Q: What are the two sequences?

A: The target is transcriptional regulator np20 from a Magnetococcales bacterium, possibly just one domain: MQTGFLPFQHDHDRCKAGILGKADAICRQKKVRLTPQRREVLAILSGSHRCLGAYDILGQMNGRTGRRLAPMAVYRSLEFLMDMGLVHRVGIRNAYFACTHPGHDQRPQFWICRHCDCVVETESYAIANLLPQVAQDIGFNLETVNVELVGVCSDCKGEHS

The starting binder is an antibody Fv, numbered sequentially along each chain: VH: QVQLVESGGGSVQPGRSLRLSCEASGFRIYRSIMHWVRQPPGKGLEWVSSIDGDRDTTAYADSVKGRFTISRDNARNSLYLQMNSLRLEDTAFYYCAKKDAEIPFEVYALGYWGQGTLVTVSS VL: QSVLTQPPSASGTPGQRVTISCSGSSSDIDLDDVYWYQQLPGTAPKLLIYRNDERPSGVPDRFSGSRSGTSASLAISGLRSEDEADYYCAARDPNRYPGVVFGTGTKVTVL

Backbone model:
């Protein structure tokens, strides 16, 4: 799939529908329930390529209907979504991102623009295969891989150079 | 350089309308979260309204909800605040603000502010 | 609507340490991240502290922040005459997005 940092007038509704459709299929296959609340959290994260923290997700949920959900309700939904491979936690801040290729066994890379906070997911086999080889060369038993790369996207670079 | 320049302030009578503008340079507002913050003369800061341009999501303080509308024009790279049914208590300096571009994910770390525009509501 | 409460004033002599509190309620405001702003007379606010205790580039290390539970604190050590200003805390509003709440403000006077 050829994806990168999206153009200025990207159609978020089409990307969101794709992610939600994949989530429905994955939950059906695994025979678990994508409850309305879990689906709402994923929909919120899928409405933008920018990460959100749990408290921003809470604010949007509460603001839409006047509910007074507690932060723990959001964290429980996020745990479920991460267990299903539908959401990823961005390690440099406790912020969350909807995976664009859920259900893959690949070790994706997350490219993060520090100015606009947009996240792009890639599945470079060259990058993913290099890490196990380096681990073998140094006698290390590689268990977990999280590849997050922080920089400046081309759209933002013209405004900060 | 990031710059924010507010305009459109002035003196008006209660019940009238004003439209504030904030012209942005050094970044694209269409993906940004932008804020309006006001300060009555001699008093503290009060959040007014915010827009997440990427999610097309707006929020308002209770004191202005239903009377004020935040919007943007991506082609002009500008933020607006339409203020209807103005009241005496709306008298304040109005600032636009955005997050520091060098601090990732901290959308409320407001590192860039305009100089403000004064709105005076008096009979 | 949520409120962050600060003392209305604080004072010290040059070289002293001044501490400003910022309090929310656990039912109204969850102080996950707290921000501090300095406002010199006649100017726009300046970001002083983000994410409870981090300083932006250019902010001296005599300014420090901390958070415990629903309470946060800004400390100014080695107080100087140029520190005479208004100080505001801020935090996310858990009931709207995007939403921020400012504290009531503290005027710091250097004696």
């Amino acid at each position: 799939m050829q994806t990168g940092f999206l153009p200025f007038q990207h159609d978020h509704d089409r990307c969101k529908a794709g992610i939600l459709g994949k989530a429905d299929a994955i939950c059906r296959q695994k025979k678990v329930r994508l409850t309305p609340q879990r689906r709402e959290v994923l929909a919120i994260l899928s409405g933008s390529h920018r990460c959100l923290g749990a408290y921003d997700i809470l604010g949007q949920m509460n603001g839409r209907t006047g509910r007074r959900l507690a932060p723990m309700a959001v964290y429980r939904s996020l745990e479920f979504l991460m267990d299903m491979g539908l959401v990823h936690r961005v390690g440099i801040r406790n912020a969350y991102f909807a995976c664009t290729h859920p259900g893959h066994d690949q070790r994706p890379q997350f490219w993060i623009c520090r100015h606009c906070d947009c996240v792009v997911e890639t599945e470079s086999y060259a990058i993913a295969n290099l890490l196990p080889q380096v681990a073998q060369d140094i006698g290390f038993n590689l268990e977990t891989v999280n590849v997050e790369l922080v920089g400046v996207c081309s759209d933002c670079k013209g405004e900060h150079s | 350089q990031v710059q924010l320049v507010e305009s459109g302030g002035g003196s008006v009578q209660p019940g009238r309308s004003l439209r504030l503008s904030c012209e942005a340079s050094g970044f694209r507002i269409y993906r940004s979260i932008m804020h309006w913050v006001r300060q009555p003369p001699g008093k503290g800061l009060e959040w007014v309204s915010s827009i997440d341009g990427d999610r097309d999501t707006t929020a308002y303080a209770d004191s202005v909800k239903g009377r004020f509308t935040i919007s943007r024009d991506n082609a002009r790279n500008s933020l607006y605040l339409q203020m209807n049914s103005l009241r005496l208590e709306d008298t304040a300096f109005y600032y636009c603000a955005k997050k520091d571009a060098e601090i990732p994910f901290e959308v409320y770390a407001l590192g860039y502010w305009g100089q403000g525009t004064l709105v005076t509501v008096s009979s | 609507q949520s409120v962050l409460t600060q003392p209305p004033s604080a004072s010290g002599t040059p070289g002293q340490r001044v501490t400003i509190s910022c309090s929310g309620s656990s039912s109204d405001i969850d102080l996950d991240d707290v921000y501090w702003y300095q406002q010199l007379p006649g100017t726009a606010p300046k970001l002083l502290i983000y994410r409870n205790d981090e300083r932006p580039s250019g902010v001296p290390d005599r300014f420090s922040g901390s958070r415990s539970g629903t309470s946060a604190s800004l400390a100014i050590s080695g107080l100087r005459s140029e520190d005479e200003a208004d100080y505001y805390c801020a935090a996310r509003d858990p009931n709207r997005y995007p939403g921020v709440v400012f504290g009531t403000g503290t005027k710091v006077t250097v004696l």

All the complexes are models, and every binding outcome is a prediction drawn from them.

Q: Where does the antibody sit?

A: Heavy-chain CDR-H3 lies against target C51, I112 and D117, near R93 and R114. CDR-H1 and CDR-H2 meet target R50, with CDR-H1 also reaching F8, D155 and E159. The light chain covers the target helix carrying Y55 and D56.

Q: What does step 1, heavy-chain F27H in CDR-H1, do?

A: Predicted binding is about the same. Phenylalanine only grazes target E159, whereas histidine hydrogen-bonds to it. Meanwhile, heavy-chain R55 loses its hydrogen bond to the target R50 backbone. The start remains the running best.

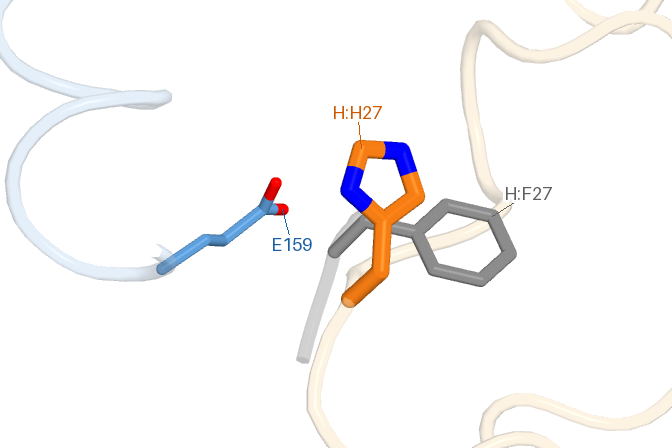
Heavy-chain F27H beside target E159, with the old side chain gray, the new one orange and target residues blue. Dashes in these pictures mark polar contacts in a single prediction; some don't hold up in repeat predictions, and the text doesn't count them.

Q: Step 2 is heavy-chain R55G in CDR-H2. What follows?

A: The predicted effect is neutral, so it is not kept. Glycine gives up arginine's hydrogen bonds to the target I44 and R50 backbones and its packing on S48 and L52. Removing a positive charge near target R50 may compensate.

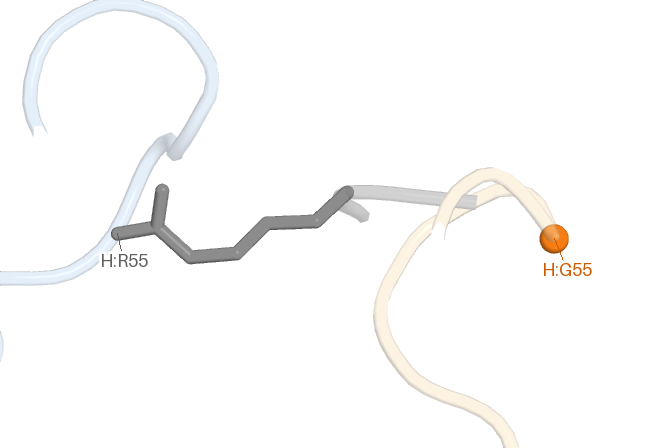
Heavy-chain R55G, with the old binder overlaid on the new pose and no target residue close enough to show.

Q: And step 3, heavy-chain F27L?

A: It is predicted to bind much like the start, which stays. Leucine brushes target E159 and H160. With aromatic, polar and aliphatic side chains faring alike, this position seems peripheral.

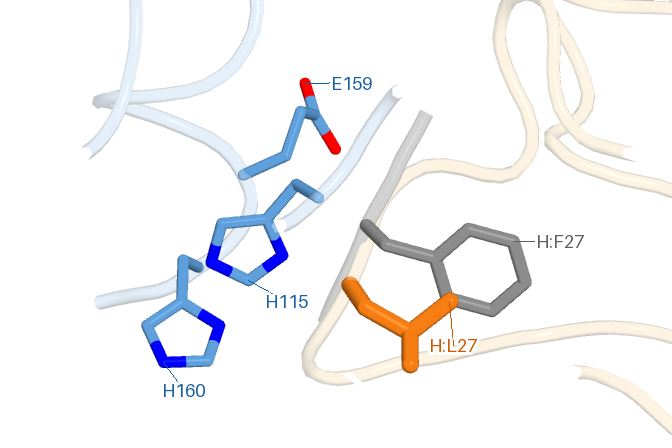
Heavy-chain F27L near target H115, E159 and H160, with the old binder overlaid on the new pose.

Q: What about step 4, light-chain D30T in CDR-L1?

A: Predicted binding hardly moves, and the substitution is dropped. Both residues only skim target Y55, so the charge here probably matters little.

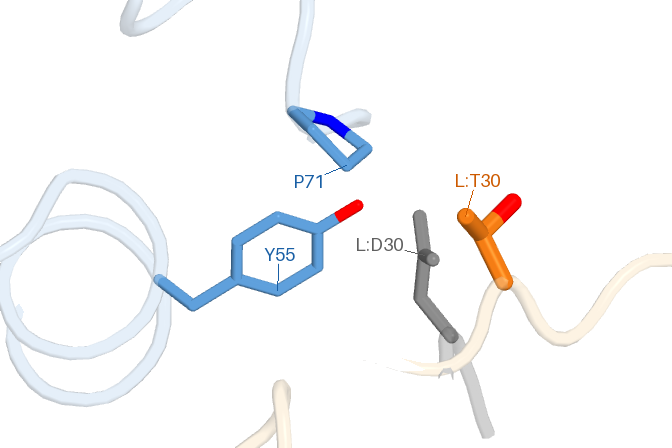
Light-chain D30T near target Y55 and P71.

Q: Step 5 combines heavy-chain Y30R in CDR-H1 with light-chain D32G in CDR-L1. How does it fare?

A: The pair is predicted to bind about as well as the start and is set aside. Tyrosine packs on target F8 and hydrogen-bonds to D155; arginine instead forms a salt bridge with D155, as does neighboring heavy-chain R31. Glycine loses most of aspartate's packing on target Y55. Gains and losses may cancel.

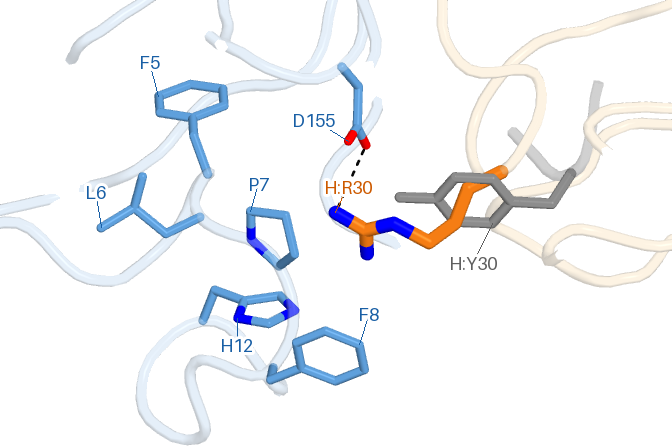
Heavy-chain Y30R near target F8, H12 and D155.

Q: What happens in step 6, heavy-chain Y30V?

A: Again the predicted effect is neutral, and the start stays. Valine scarcely reaches target F8 and cannot supply tyrosine's hydrogen bond, but heavy-chain R31 pairs with target D155.

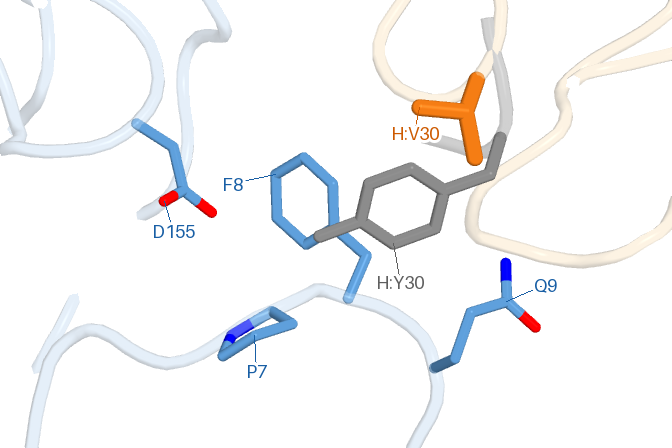
Heavy-chain Y30V near target F8 and D155.

Q: And heavy-chain Y30P, in step 7?

A: Predicted binding holds level, so it is not adopted. Proline makes no lasting contact with the target. Heavy-chain R31 bridges to target D155 in all three variants at this position, which may explain why tyrosine is dispensable.

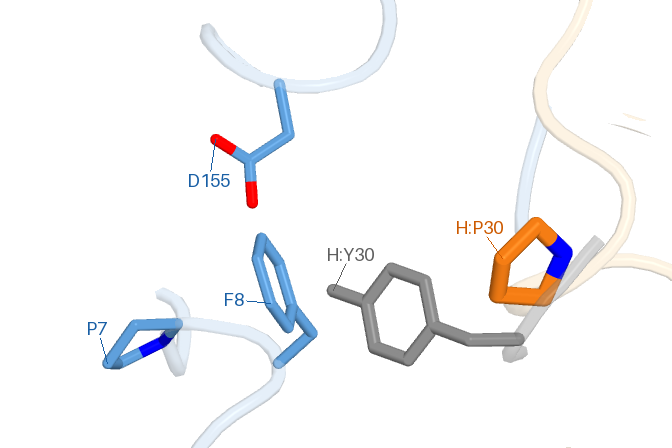
Heavy-chain Y30P near target P7, F8 and D155.

Q: Step 8 is heavy-chain K99D in CDR-H3. What is the result?

A: It is predicted to bind worse and is discarded. Lysine lightly touches target R114, H115 and D117, while aspartate holds no steady contact. Heavy-chain E102 also loses its salt bridge to target R114, and heavy-chain F105 leaves C51. Reversing the charge near acidic D117 plausibly unsettles the loop.

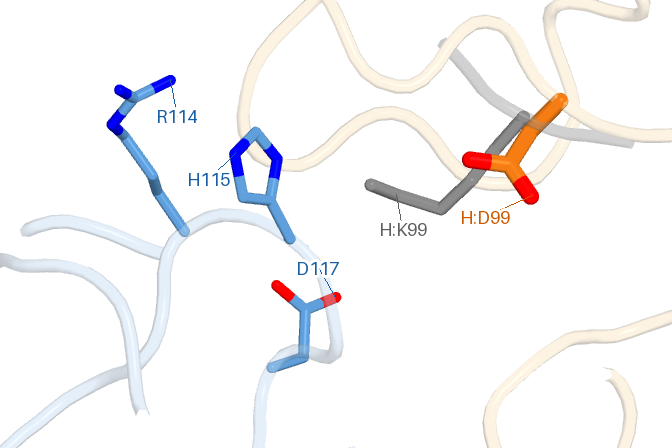
Heavy-chain K99D near target R114, H115 and D117.

Q: How about step 9, heavy-chain P104L in CDR-H3 with light-chain Y97F in CDR-L3?

A: There is no clear predicted change, and the start stays. Leucine extends proline's packing on target R114 to I112 and V150. Phenylalanine keeps tyrosine's contacts with target L52, D56 and Q60, suggesting the ring does that work. Hydrogen bonds lost by heavy-chain Y30 and R55 may offset the added packing.

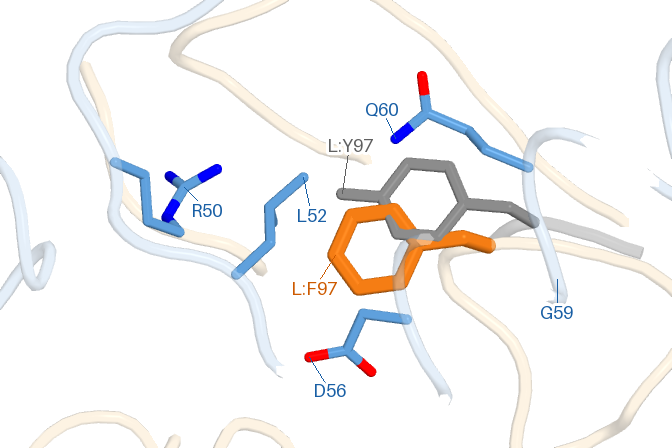
Light-chain Y97F among target L52, D56 and Q60.

Q: What comes of step 10, heavy-chain G26A in CDR-H1?

A: The predicted effect is negligible, so it is left out. Glycine's faint contact with target E159 and H160 disappears, apparently at little cost.

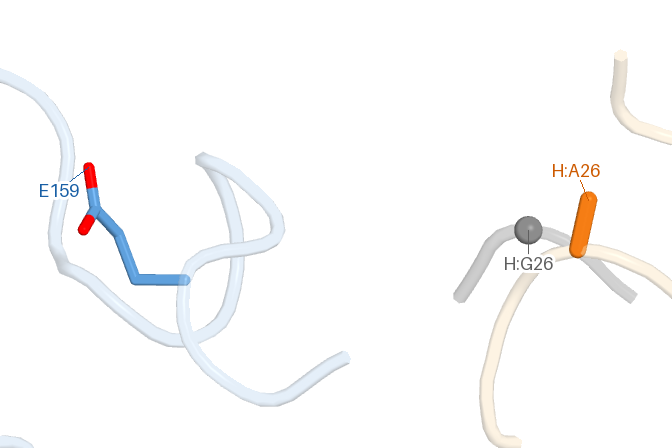
Heavy-chain G26A near target E159.

Q: Step 11 pairs heavy-chain A101F in CDR-H3 with light-chain R92W in CDR-L3. What happens?

A: This design is predicted to bind far worse and is dropped. Beforehand, alanine packs on target H115 and arginine forms a salt bridge with target D56. Afterward, the antibody cannot be placed reliably, so its contacts are unknown. Crowding by the rings or loss of the bridge could be responsible, and neither substitution is tested alone.

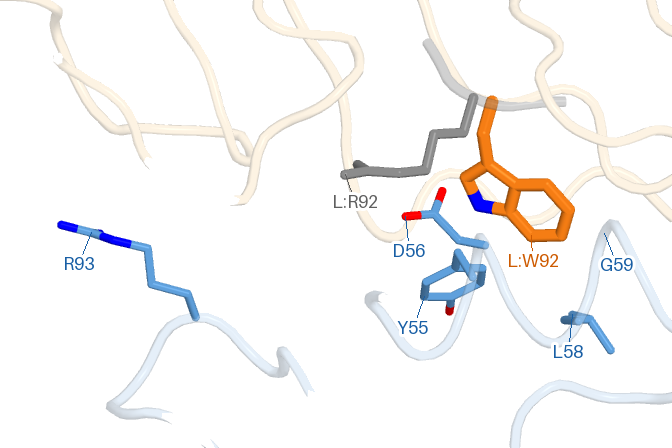
Light-chain R92W near target Y55, D56 and R93.

Q: And step 12, heavy-chain F105I in CDR-H3?

A: The predicted effect is positive, making this the running best. Isoleucine retains phenylalanine's packing on target C51, V90 and I112 and its backbone hydrogen bond to D117. It gives up packing on I92, R93 and D117 but reaches A95. Light-chain D30, R92 and P94 also gain contacts with target Y55. The compact, branched side chain may fit this largely hydrophobic patch better, letting the light chain settle.

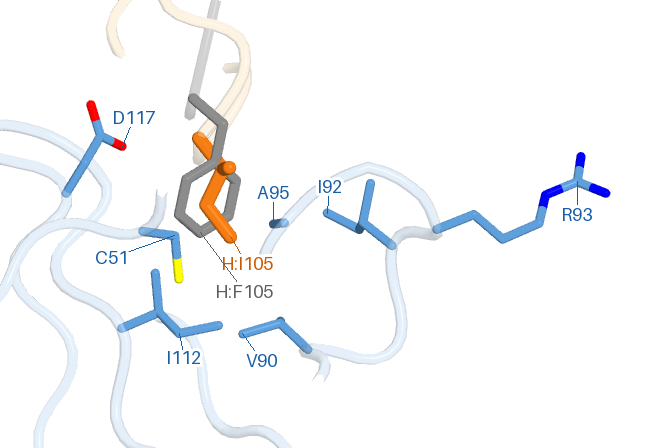
Heavy-chain F105I among target C51, V90, A95, I112 and D117.

Q: Step 13 adds heavy-chain S32N/Y108E, in CDR-H1 and CDR-H3. How does that compare?

A: The predicted effect is strongly negative, so heavy-chain F105I alone carries forward. Like serine, asparagine only grazes target R50, though it also brushes H115. Glutamate puts a negative charge beside target D56, which tyrosine touches lightly. Repulsion is a plausible cause, but the two substitutions are not separated.

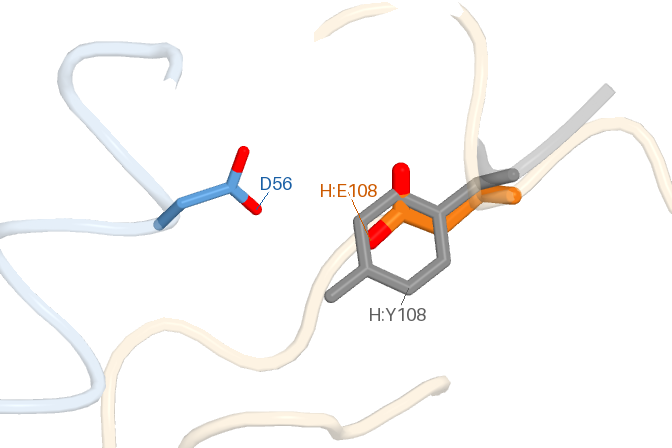
Heavy-chain Y108E beside target D56.

Q: What about step 14, heavy-chain A101T/E102D in CDR-H3?

A: It is predicted to bind better and becomes the running best. Threonine keeps alanine's backbone hydrogen bond to target R114 and its packing on H115. Aspartate keeps glutamate's salt bridge to R114. These unchanged contacts do not explain the gain, and neither substitution can be credited alone.

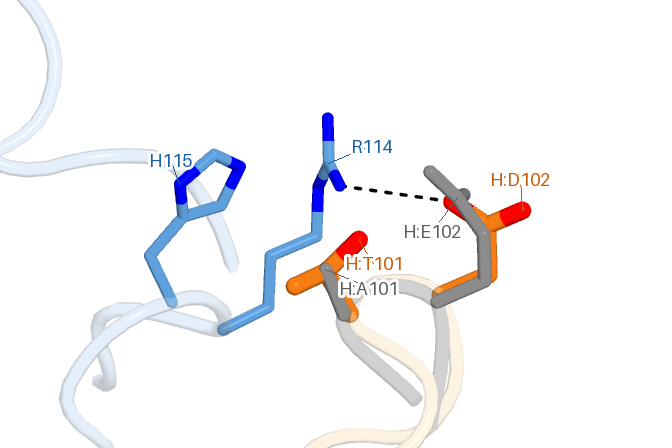
Heavy-chain A101T/E102D beside target R114 and H115.

Q: Step 15 is heavy-chain R55E in CDR-H2 with light-chain P94V in CDR-L3. What does it do?

A: The predicted effect is negative, and the running best stands. Arginine by now packs on target H12, forms a salt bridge with D13 and hydrogen-bonds to the G47 backbone; glutamate merely brushes H12 and G47. Valine keeps proline's contacts with target Y55 and N62 but loses L58. Since glycine is tolerated at heavy-chain 55 in the earlier pose, the lost arginine contacts may not be the whole explanation.

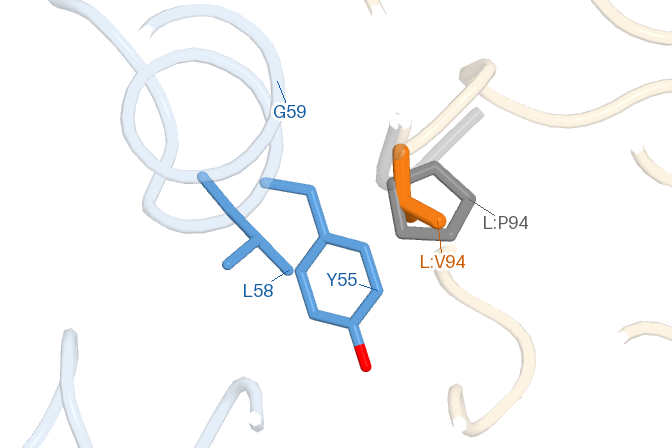
Light-chain P94V near target Y55, L58 and G59.

Q: Which design is best overall?

A: Heavy-chain A101T/E102D/F105I, with the light chain unchanged, is predicted to bind better than the start, with moderate confidence in its modeled interface: VH: QVQLVESGGGSVQPGRSLRLSCEASGFRIYRSIMHWVRQPPGKGLEWVSSIDGDRDTTAYADSVKGRFTISRDNARNSLYLQMNSLRLEDTAFYYCAKKDTDIPIEVYALGYWGQGTLVTVSS VL: QSVLTQPPSASGTPGQRVTISCSGSSSDIDLDDVYWYQQLPGTAPKLLIYRNDERPSGVPDRFSGSRSGTSASLAISGLRSEDEADYYCAARDPNRYPGVVFGTGTKVTVL

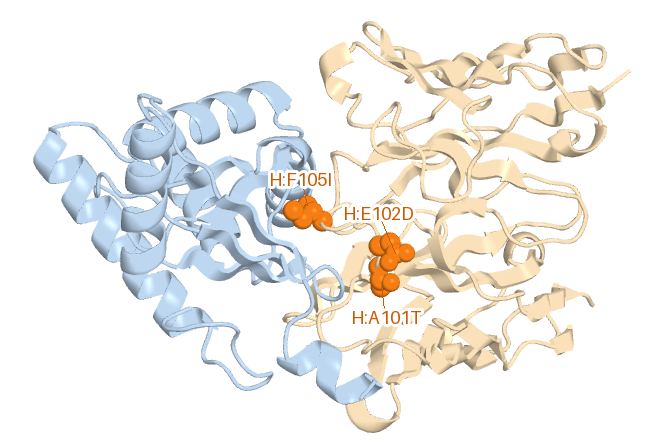
The final complex, with the target pale blue, the binder pale orange and the substituted side chains as orange spheres.

Q: What does this target want from a binder?

A: The predictions favor a well-fitted CDR-H3: isoleucine at heavy-chain 105 against target C51 and I112, lysine at 99 near target D117, and threonine at 101 together with aspartate at 102 against target H115 and R114.

In the final model, heavy-chain D52 pairs with target R50 and heavy-chain R28 with target D155 and E159, though neither is varied. Light-chain R92, P94 and the ring at 97 hold the target helix around Y55 and D56. Heavy-chain 26, 27 and 30 and light-chain 30 tolerate the substitutions tried.

The predictions disfavor aspartate at heavy-chain 99. On evidence from pairs only, they also argue against acids at heavy-chain 55 and 108 and bulky rings at heavy-chain 101 and light-chain 92.